A glutamate in a loop just past the end of a helix is the landmark of this site on 5-carboxymethyl-2-hydroxymuconate isomerase from an unclassified Flavobacterium. A run of hydrophobic residues follows it, and a second helix lies nearby. The binder is an antibody Fv.

Target sequence: MPHFVIDCSENVIRLKSADDIMQEVFNAALSTELFIPSEIKVRINPFSYYNNGNSLNDFIHVFGYILEGRDTDQKAQLSKAIVSKLNATLPEVPVISINIKDFEKASYCNKTMV

Starting design: VH: QVQLQESGPGLVKPSETLSLTCTVSGGSDSGDIIYLGWIRQPPGKGLEWIGSINEFGFTSYNPSLKSRVTISVDTSKNQFSLKMNSMTAADTAVYYCARREIRVRFLPRGMDYVEKDYWGQGTLVTVSS VL: QSALTQPPSVSGAPGQRVAISCTGSSAITFGDGYNHWYQQLPRTAPKLLIYGDSNRASGVPDRFSGSQSGTSASLVITGLQPEDEADYFCQSYDQSLLSYVFGTGTKVTVL

Here is the predicted structure of the unmutated complex.
């Protein structure tokens, strides 16, 4: 049940389609062997309005939310896999970053649990 | 067609290190996700996953073996390797290398999902004095 | 670490239906694409039979099917053929280990 939410400047999806970008993030997450295909959720938010401090340069930031239980090395592998794949696909984007946050298993709920 | 071949010694002394190499030949005819793994099977018994390495060099290991296992890849030779330290008689098994190819493409109503696997013939490693 | 338990053997006559169960602890995840099955013919390497719960690998006839319920999975062979005589291994994901694990294996004998 990992969720990867991709925020980017709108120009990014003109360089590569939103579907291709989502596919690359999906493949990078899958490549870690931490998840199975059916549980990986990916979506993208292209922003028309943003500011990167003192710049309007293109950006991509991925918010990764995963179930607790992975160690720091596993999360670092996941972060590196996603950023590396995005950088290889979109080398002209100067700002590419990710953060990984655990969600608590005890408070997690989905439709099948009710 | 993708083919895998294990190479390495068939006999290892107790406490020594096992070193095996898998040579991969042929092209891929499926998706972009590749796992390269090692699996062992003691004679007359079941399969045990040892670990894997992905195309970026990231490894995953069976937690019960992790302290003594190292998997590495040499892309220039189309090879990946297994090292297992501190071998004992309990490690006597047929050792297989394997390649998993996974392709997933999003569709409006789900995904196109294909897996393929390729295994070497296996090599018997005996741990004996 | 966590074992998936399978019956050691099952048998059937040609044309019959056999089912192979695979059960595990609550740490084992079946369903949602976690369950795989492997076939190992005598003196050969294993090969993928079923992946992602119910998808047949290339060349696998439709008499092989997989299903899952709770902490168990089942491989069903209908119309049993002599060439189906093999060992069959369940594989699923252990959430506590964060890794795939193999079942204990089941020998199918065709009578």
């Amino acid at each position: 049940m990992p969720h990867f939410v991709i925020d980017c400047s709108e120009n990014v999806i003109r360089l590569k389609s939103a579907d291709d970008i989502m596919q690359e993030v999906f493949n990078a997450a899958l490549s870690t062997e931490l998840f199975i295909p059916s549980e990986i959720k990916v979506r993208i938010n292209p922003f028309s309005y943003y500011n990167n401090g003192n710049s309007l340069n293109d950006f991509i930031h991925v918010f990764g939310y995963i179930l607790e239980g992975r160690d720091t090395d596993q999360k670092a592998q996941l972060s590196k896999a996603i950023v590396s794949k995005l950088n290889a696909t979109l080398p002209e984007v100067p700002v590419i970053s990710i953060n990984i946050k655990d969600f608590e298993k005890a408070s997690y709920c989905n439709k099948t649990m009710v | 067609q993708v083919q895998l071949q294990e190479s390495g010694p068939g006999l290892v002394k107790p406490s020594e290190t096992l070193s095996l190499t898998c040579t991969v030949s042929g092209g891929s005819d499926s998706g972009d996700i590749i796992y390269l793994g090692w699996i062992r099977q003691p004679p007359g018994k079941g399969l045990e996953w040892i670990g894997s390495i992905n195309e970026f060099g990231f490894t995953s290991y069976n937690p019960s073996l992790k302290s003594r296992v190292t998997i590495s890849v040499d892309t220039s030779k189309n090879q990946f390797s297994l090292k297992m330290n501190s071998m004992t008689a309990a490690d006597t098994a047929v050792y297989y290398c394997a390649r998993r190819e996974i392709r997933v493409r999003f569709l409006p109503r789900g995904m196109d999902y294909v897996e393929k696997d390729y295994w070497g013939q296996g090599t018997l490693v005996t741990v004996s004095s | 670490q966590s074992a998936l338990t399978q019956p050691p053997s099952v048998s059937g006559a040609p044309g019959q239906r056999v089912a192979i169960s695979c059960t595990g602890s609550s740490a084992i995840t079946f369903g949602d694409g976690y369950n795989h099955w492997y076939q190992q013919l005598p003196r050969t390497a294993p090969k993928l039979l079923i992946y992602g719960d119910s998808n047949r690998a290339s060349g696998v006839p439709d008499r092989f099917s997989g299903s899952q319920s709770g902490t168990s999975a089942s491989l069903v062979i209908t119309g049993l053929q002599p060439e189906d005589e093999a060992d069959y291994f369940c594989q699923s994901y252990d959430q506590s280990l964060l890794s795939y694990v193999f079942g204990t294996g089941t020998k199918v004998t065709v009578l």

All structures and outcomes here are computed predictions, untested in the laboratory. HC and LC mark the antibody's heavy and light chains, each numbered sequentially rather than by an antibody scheme.

At the start, the glutamate, target Glu33, forms a salt bridge with HC Arg100 and a hydrogen bond with HC Ser52. CDR-H1 and CDR-H3 lie along the target helix from Gln23 to Ser31, HC Phe58 meets the second helix, and CDR-L1 covers the target around Ile36 and Ser38.

## Round 1: HC 113

HC Tyr113Lys is computed to be unfavorable and is dropped. The tyrosine rests against target Pro37, whereas the lysine variant cannot be placed reliably on the target. An aromatic ring is a good partner for proline, and a flexible, charged side chain is probably a poor substitute.

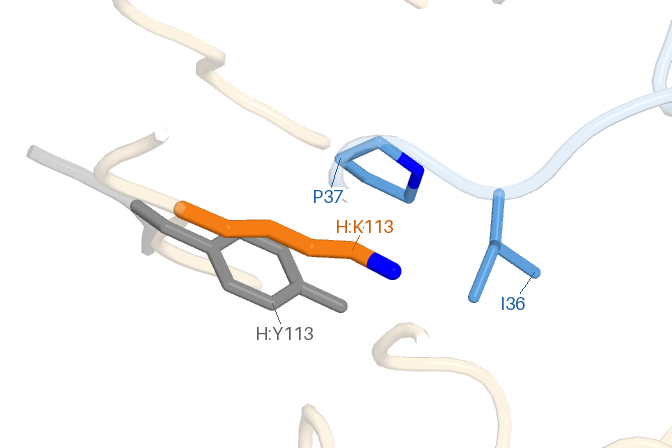
HC Tyr113Lys laid onto the parent pose near target Ile36 and Pro37, with the old side chain gray, the new one orange and target residues blue. The close-ups each come from a single predicted structure, whose polar contacts are dashed; the text follows the consensus of the predictions, so the two can differ.

## Round 2: HC 57 and LC 95

HC Gly57Glu/LC Gln95Tyr is expected to enhance affinity and becomes the parent sequence. LC Gln95 only grazes target Leu67, but the tyrosine lies against target Phe35 and Ile36, a hydrophobic surface suited to a ring. HC 57 has no lasting contact before or after, so the tyrosine is the likelier cause, though it is not tested alone.

The pose also shifts. HC Phe56 reaches target Ala81, the HC Asp32 backbone bonds to target Lys85, and HC Tyr35 moves its hydrogen bond from the backbone of target Leu30 to that of Ser31. HC Ser52 loses its bond to target Glu33, and HC Tyr113 leaves target Pro37.

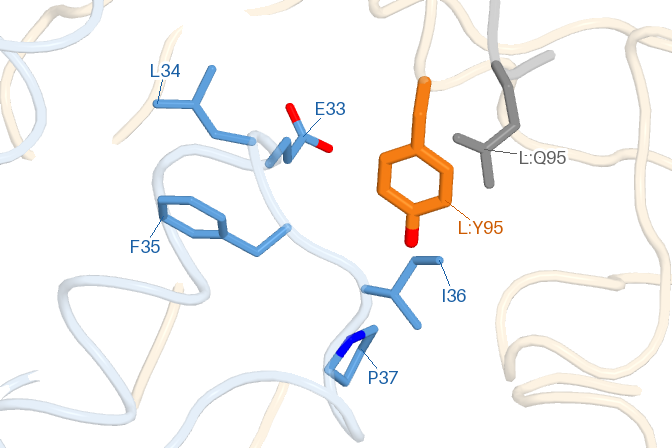
LC Gln95Tyr beside target Phe35 and Ile36, with the old binder laid onto the new pose.

## Round 3: HC 33 and LC 98

HC Ile33Phe/LC Leu98Tyr is predicted to be damaging, so the parent sequence stands. HC Ile33 fits against target Asn27, Leu30 and Ser31, and phenylalanine loses the Ser31 contact. The pose moves, with LC 98 trading target Leu34 for Gly69 and Arg70. Either larger side chain could be displacing the antibody.

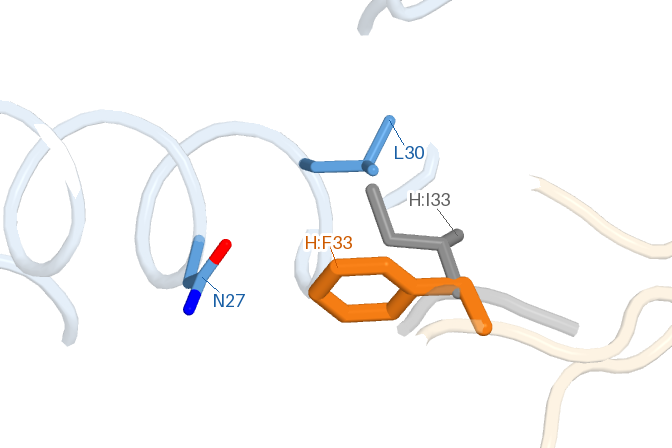
HC Ile33Phe near target Asn27 and Leu30, with the old binder laid onto the new pose.

## Round 4: HC 103

HC Arg103Thr is expected to reduce affinity and is set aside. Neither side chain holds a contact with the target. Elsewhere, LC Leu98 comes away from target Leu34, but the local contacts do not explain the result.

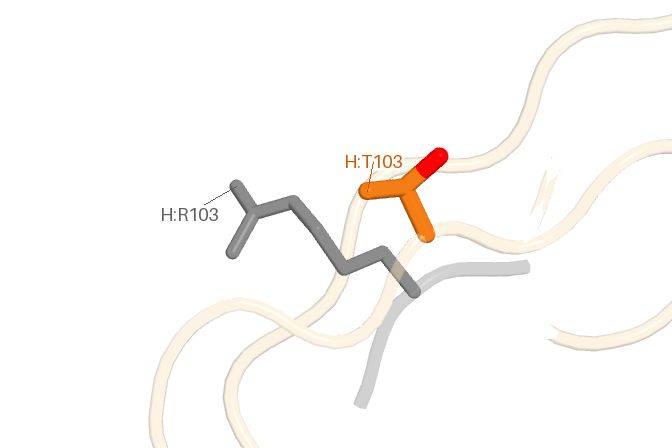
HC Arg103Thr, with no target residue close enough to draw.

## Round 5: HC 35 and 58, LC 93 and 98

HC Tyr35Gly/HC Phe58Tyr/LC Tyr93Gly/LC Leu98Glu is computed to be strongly unfavorable and is discarded. In the parent sequence, HC Tyr35 and LC Tyr93 flank target Glu33 and hydrogen-bond to the target backbone at Ser31 and Glu33, respectively. Glycine can do neither job, and LC Glu98 puts a charge where leucine met target Leu34. The variant has no dependable pose, and the loss cannot be assigned to one mutation.

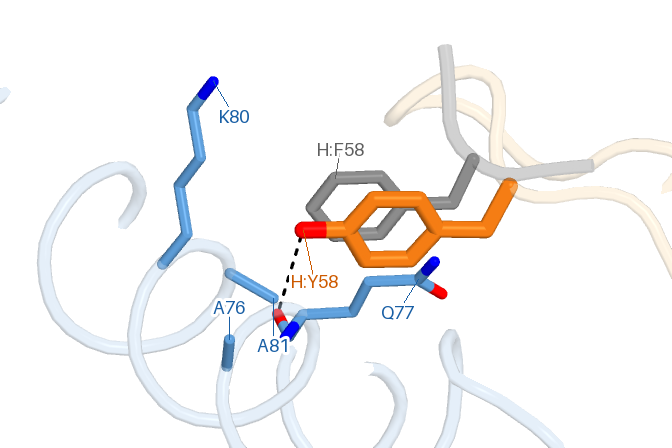
HC Phe58Tyr with target Gln77, Lys80 and Ala81.

## Round 6: HC 58 and LC 98

HC Phe58Leu/LC Leu98Tyr is predicted to be tolerated, but brings no gain and is not kept. HC Phe58 spans target Gln77, Lys80 and Ala81, while leucine reaches only Gln77. LC Tyr98 stays on target Leu34 this time. Its acceptance here hints that HC Ile33Phe is the costlier change in round 3.

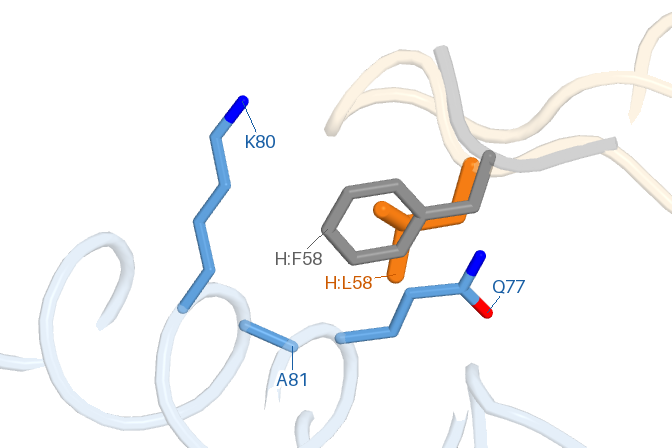
HC Phe58Leu with target Gln77, Lys80 and Ala81.

## Round 7: LC 34

LC Tyr34Asn is computed to be favorable and joins the parent sequence. The tyrosine leans on target Pro37, and the asparagine makes no persistent contact. Nearby, however, LC Asp32 gains a hydrogen bond to target Ser38. The smaller residue may let CDR-L1 settle more comfortably.

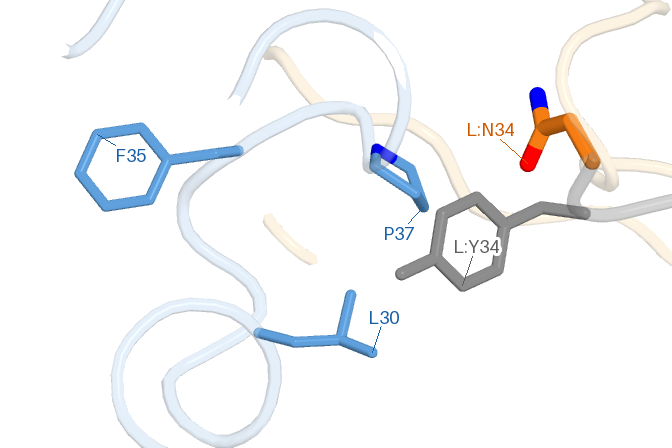
LC Tyr34Asn near target Leu30, Phe35 and Pro37.

## Round 8: HC 33 and 35, LC 95 and 98

HC Ile33Asn/HC Tyr35Asp/LC Tyr95Arg/LC Leu98Ile is expected to reduce affinity sharply and is rejected. HC Asp35 brings a negative charge close to target Glu33, and LC Arg95 gives up the ring's hold on target Phe35 and Ile36. In the shifted pose, HC Asn33 retains only target Leu30, LC Ile98 meets target Arg70, and LC Tyr93 leaves target Glu33. Repulsion and lost hydrophobic contact plausibly both contribute.

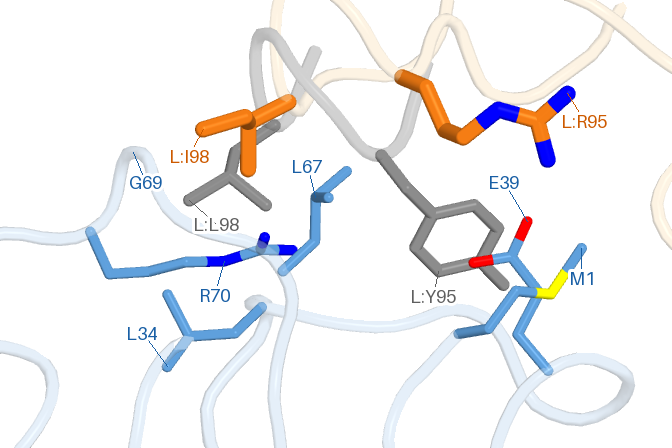
LC Tyr95Arg/LC Leu98Ile among target Leu34, Glu39, Leu67 and Arg70, with the old binder laid onto the new pose.

## Round 9: HC 58

HC Phe58Ile is computed to be neutral, leaving the parent sequence unchanged. Isoleucine keeps the contact with target Gln77 and loses that with Lys80. As with leucine, a medium-sized hydrophobic side chain seems sufficient here.

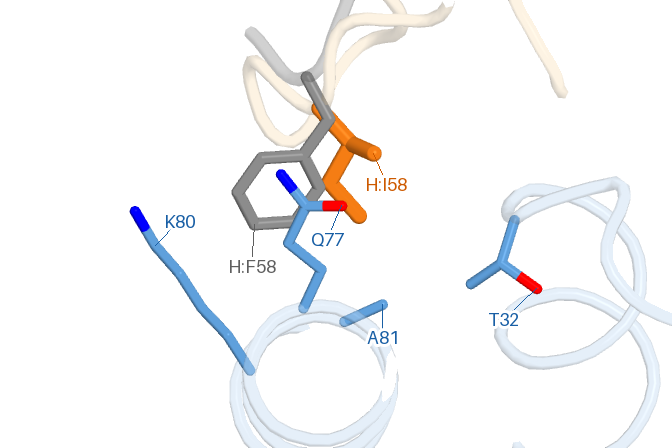
HC Phe58Ile near target Thr32, Gln77, Lys80 and Ala81.

## Round 10: HC 34 and 115, LC 93 and 95

HC Ile34Leu/HC Glu115Leu/LC Tyr93Arg/LC Tyr95Gln is predicted to be severely damaging and goes no further. LC Arg93 preserves the tyrosine's contacts with target Glu33 and adds a salt bridge, but LC Gln95 merely brushes target Phe35 and Ile36. Neither HC position engages the target, though both could affect loop shape. The new charge pair evidently does not offset the combined cost.

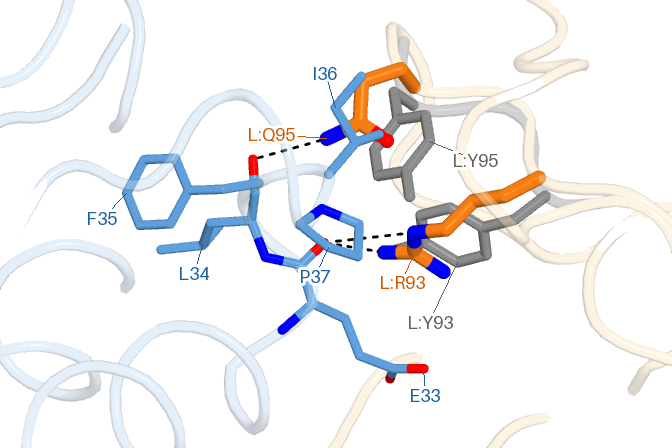
LC Tyr93Arg/LC Tyr95Gln along target Glu33 to Pro37.

## Round 11: HC 58 and 106

With HC Phe58Ile/HC Phe106Val, affinity is expected to stay about the same, and the pair is not adopted. HC Ile58 again touches only target Gln77. HC Val106 gives up the ring's packing against target Met22 and Gln23, yet keeps the backbone hydrogen bond to Gln23 and the contact with Phe26, which may be what this position chiefly supplies. HC Ser60 also gains a hydrogen bond to target Glu33.

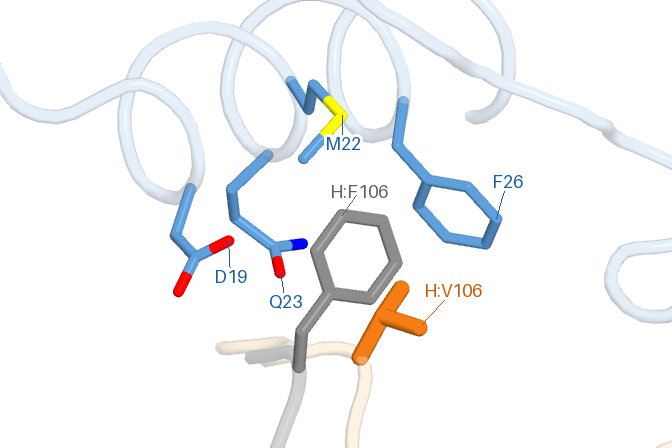
HC Phe106Val beside target Met22, Gln23 and Phe26.

## Round 12: HC 35 and 52, LC 93 and 100

HC Tyr35Leu/HC Ser52Lys/LC Tyr93Ala/LC Tyr100Asn is computed to be highly unfavorable and is dropped. The replaced tyrosines all surround target Glu33. HC Leu35 still touches it but cannot bond to the target Ser31 backbone, LC Ala93 loses contact, and LC Asn100 loses the hydrogen bond to the glutamate. HC Lys52 does form a salt bridge with it, suggesting that opposite charge cannot replace an enclosure of rings and hydroxyls.

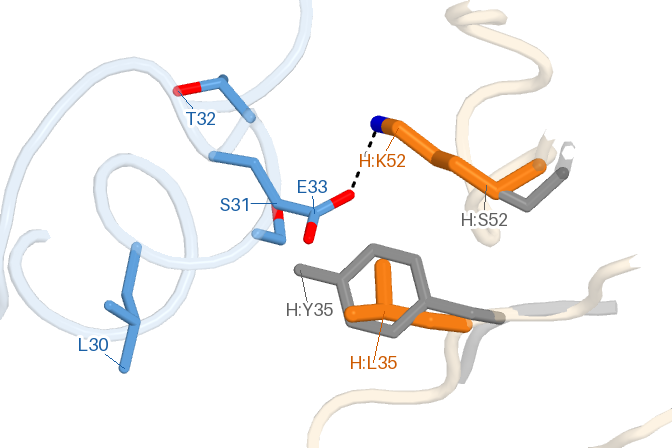
HC Tyr35Leu/HC Ser52Lys along target Leu30 to Glu33.

## Round 13: HC 58, 106 and 112, LC 99

HC Phe58Ile/HC Phe106Val/HC Asp112Leu/LC Ser99Ala is predicted to be advantageous, and all four mutations enter the parent sequence. HC Ile58 and HC Val106 make the same contacts as in round 11, where they are neutral together. That points to HC Asp112Leu, LC Ser99Ala or both, although neither position has a stable target contact. HC Met111 gains contact with target Pro37, while LC Asp32 loses its bond to target Ser38, so an indirect effect on loop conformation is plausible.

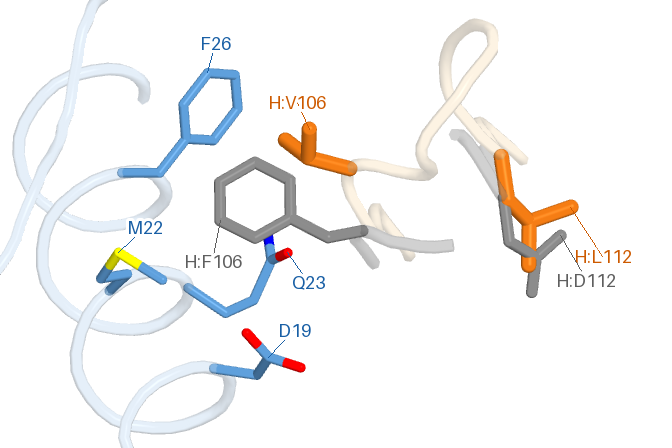
HC Phe106Val/HC Asp112Leu, with target Met22, Gln23 and Phe26.

## Round 14: HC 56 and LC 98

HC Phe56Gln/LC Leu98Met is expected to reduce affinity greatly and is not retained. HC Phe56 covers target Ala81, Ser84 and Lys85, whereas glutamine hardly reaches that helix. LC Met98 keeps target Leu34 and adds Arg70, and LC Asp32 leaves target Ile36. New hydrogen bonds from HC Tyr35, HC Ser52 and HC Asn54 do not compensate. Loss of the ring's broad nonpolar face is the likelier cause, but is not isolated.

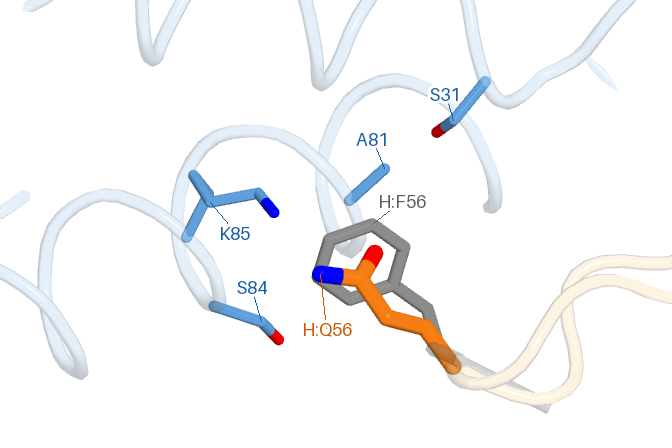
HC Phe56Gln near target Ala81, Ser84 and Lys85.

## Round 15: HC 35, 52, 58 and 111

The HC combination Tyr35Val/Ser52Asn/Ile58Tyr/Met111Leu is predicted to be very damaging, and the parent sequence stays. No trustworthy pose emerges, so only the old contacts offer clues. Valine lacks the reach and hydroxyl that HC Tyr35 uses at target Ser31 and Glu33. The other mutations could disturb contacts at target Gln77 (HC 58), Phe26 and Pro37 (HC 111), or crowd Glu33 (HC 52).

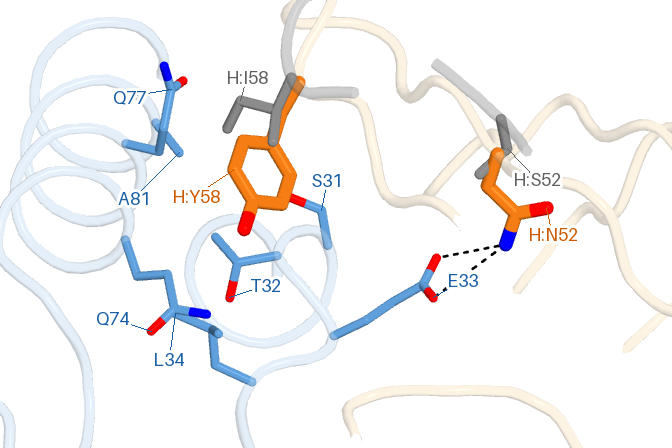
HC Ser52Asn/HC Ile58Tyr with target Ser31, Glu33, Gln77 and Ala81.

## Round 16: HC 35, 54, 58 and 104

The HC set Tyr35Glu/Asn54Gln/Ile58Leu/Val104Ser is computed to be markedly unfavorable and is discarded. Its placement on the target is again uncertain. In the parent sequence, HC Tyr35 and HC Asn54 bond to the target Ser31 backbone, and the HC Val104 backbone bonds to target Gln23. These bonds may be disturbed, and HC Glu35 could repel target Glu33. HC Leu58, tolerated earlier, is less suspect.

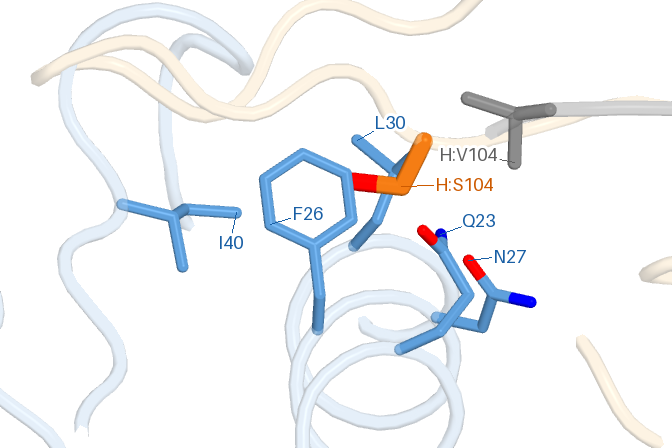
HC Val104Ser laid onto the parent pose near target Gln23, Phe26, Asn27 and Leu30.

## Round 17: HC 52 and 60, LC 98 and 100

HC Ser52Tyr/HC Ser60Tyr/LC Leu98Tyr/LC Tyr100Ser is expected to reduce affinity substantially and is rejected. LC Ser100 loses the tyrosine's hydrogen bond and packing with target Glu33, while HC Tyr52 takes up both and HC Arg100 gains a salt bridge to it. HC 60 switches its hydrogen bonding from target Glu33 to the backbone of Ser31 and Thr32, and LC Tyr98 stays on target Leu34. These contacts do not readily explain so large a loss; crowding in CDR-H2 or a structural role for LC Tyr100 might.

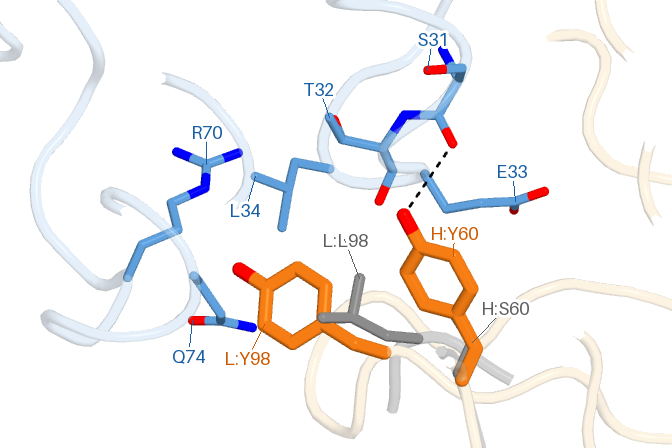
HC Ser60Tyr/LC Leu98Tyr near target Ser31, Thr32, Glu33 and Leu34.

## What the target wants

The best design comes from round 13 and carries HC Gly57Glu/Phe58Ile/Phe106Val/Asp112Leu and LC Tyr34Asn/Gln95Tyr/Ser99Ala. It is computed to be far more favorable than the start, with moderate confidence in its interface.

Final design: VH: QVQLQESGPGLVKPSETLSLTCTVSGGSDSGDIIYLGWIRQPPGKGLEWIGSINEFEITSYNPSLKSRVTISVDTSKNQFSLKMNSMTAADTAVYYCARREIRVRVLPRGMLYVEKDYWGQGTLVTVSS VL: QSALTQPPSVSGAPGQRVAISCTGSSAITFGDGNNHWYQQLPRTAPKLLIYGDSNRASGVPDRFSGSQSGTSASLVITGLQPEDEADYFCQSYDYSLLAYVFGTGTKVTVL

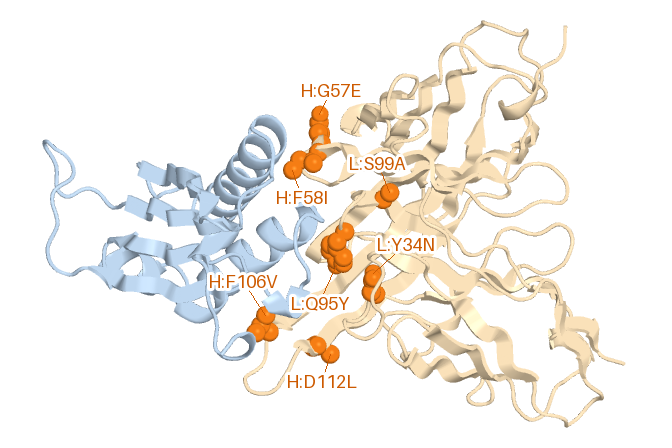
The final complex, with the target pale blue, the binder pale orange and side chains that differ from the start as orange spheres.

The predictions favor enclosing target Glu33 with HC Tyr35, LC Tyr93 and LC Tyr100, supported by hydrogen bonds from HC Ser60 to the glutamate and HC Asn54 to the target Ser31 backbone. Every variant replacing one of these tyrosines fares far worse, although each carries other mutations too.

Around this center they favor hydrophobic cover: rings at LC 95 for target Phe35 and Ile36 and at HC 56 for target Ala81, Ser84 and Lys85, with isoleucine at HC 33 against target Leu30. CDR-H3 holds target Gln23 through the backbones of HC Val104 and HC Val106, while HC Met111 covers target Phe26 and Pro37 and HC Arg105 pairs with target Asp20. Smaller aliphatic residues suffice at HC 58 and HC 106, and asparagine is preferred to tyrosine at LC 34.

The predictions argue against acidic residues near target Glu33, trading its tyrosines for salt bridges, and flexible polar side chains at HC 56 or LC 95. Positions without target contacts also need care, since changing HC Arg103 alone is predicted to be damaging.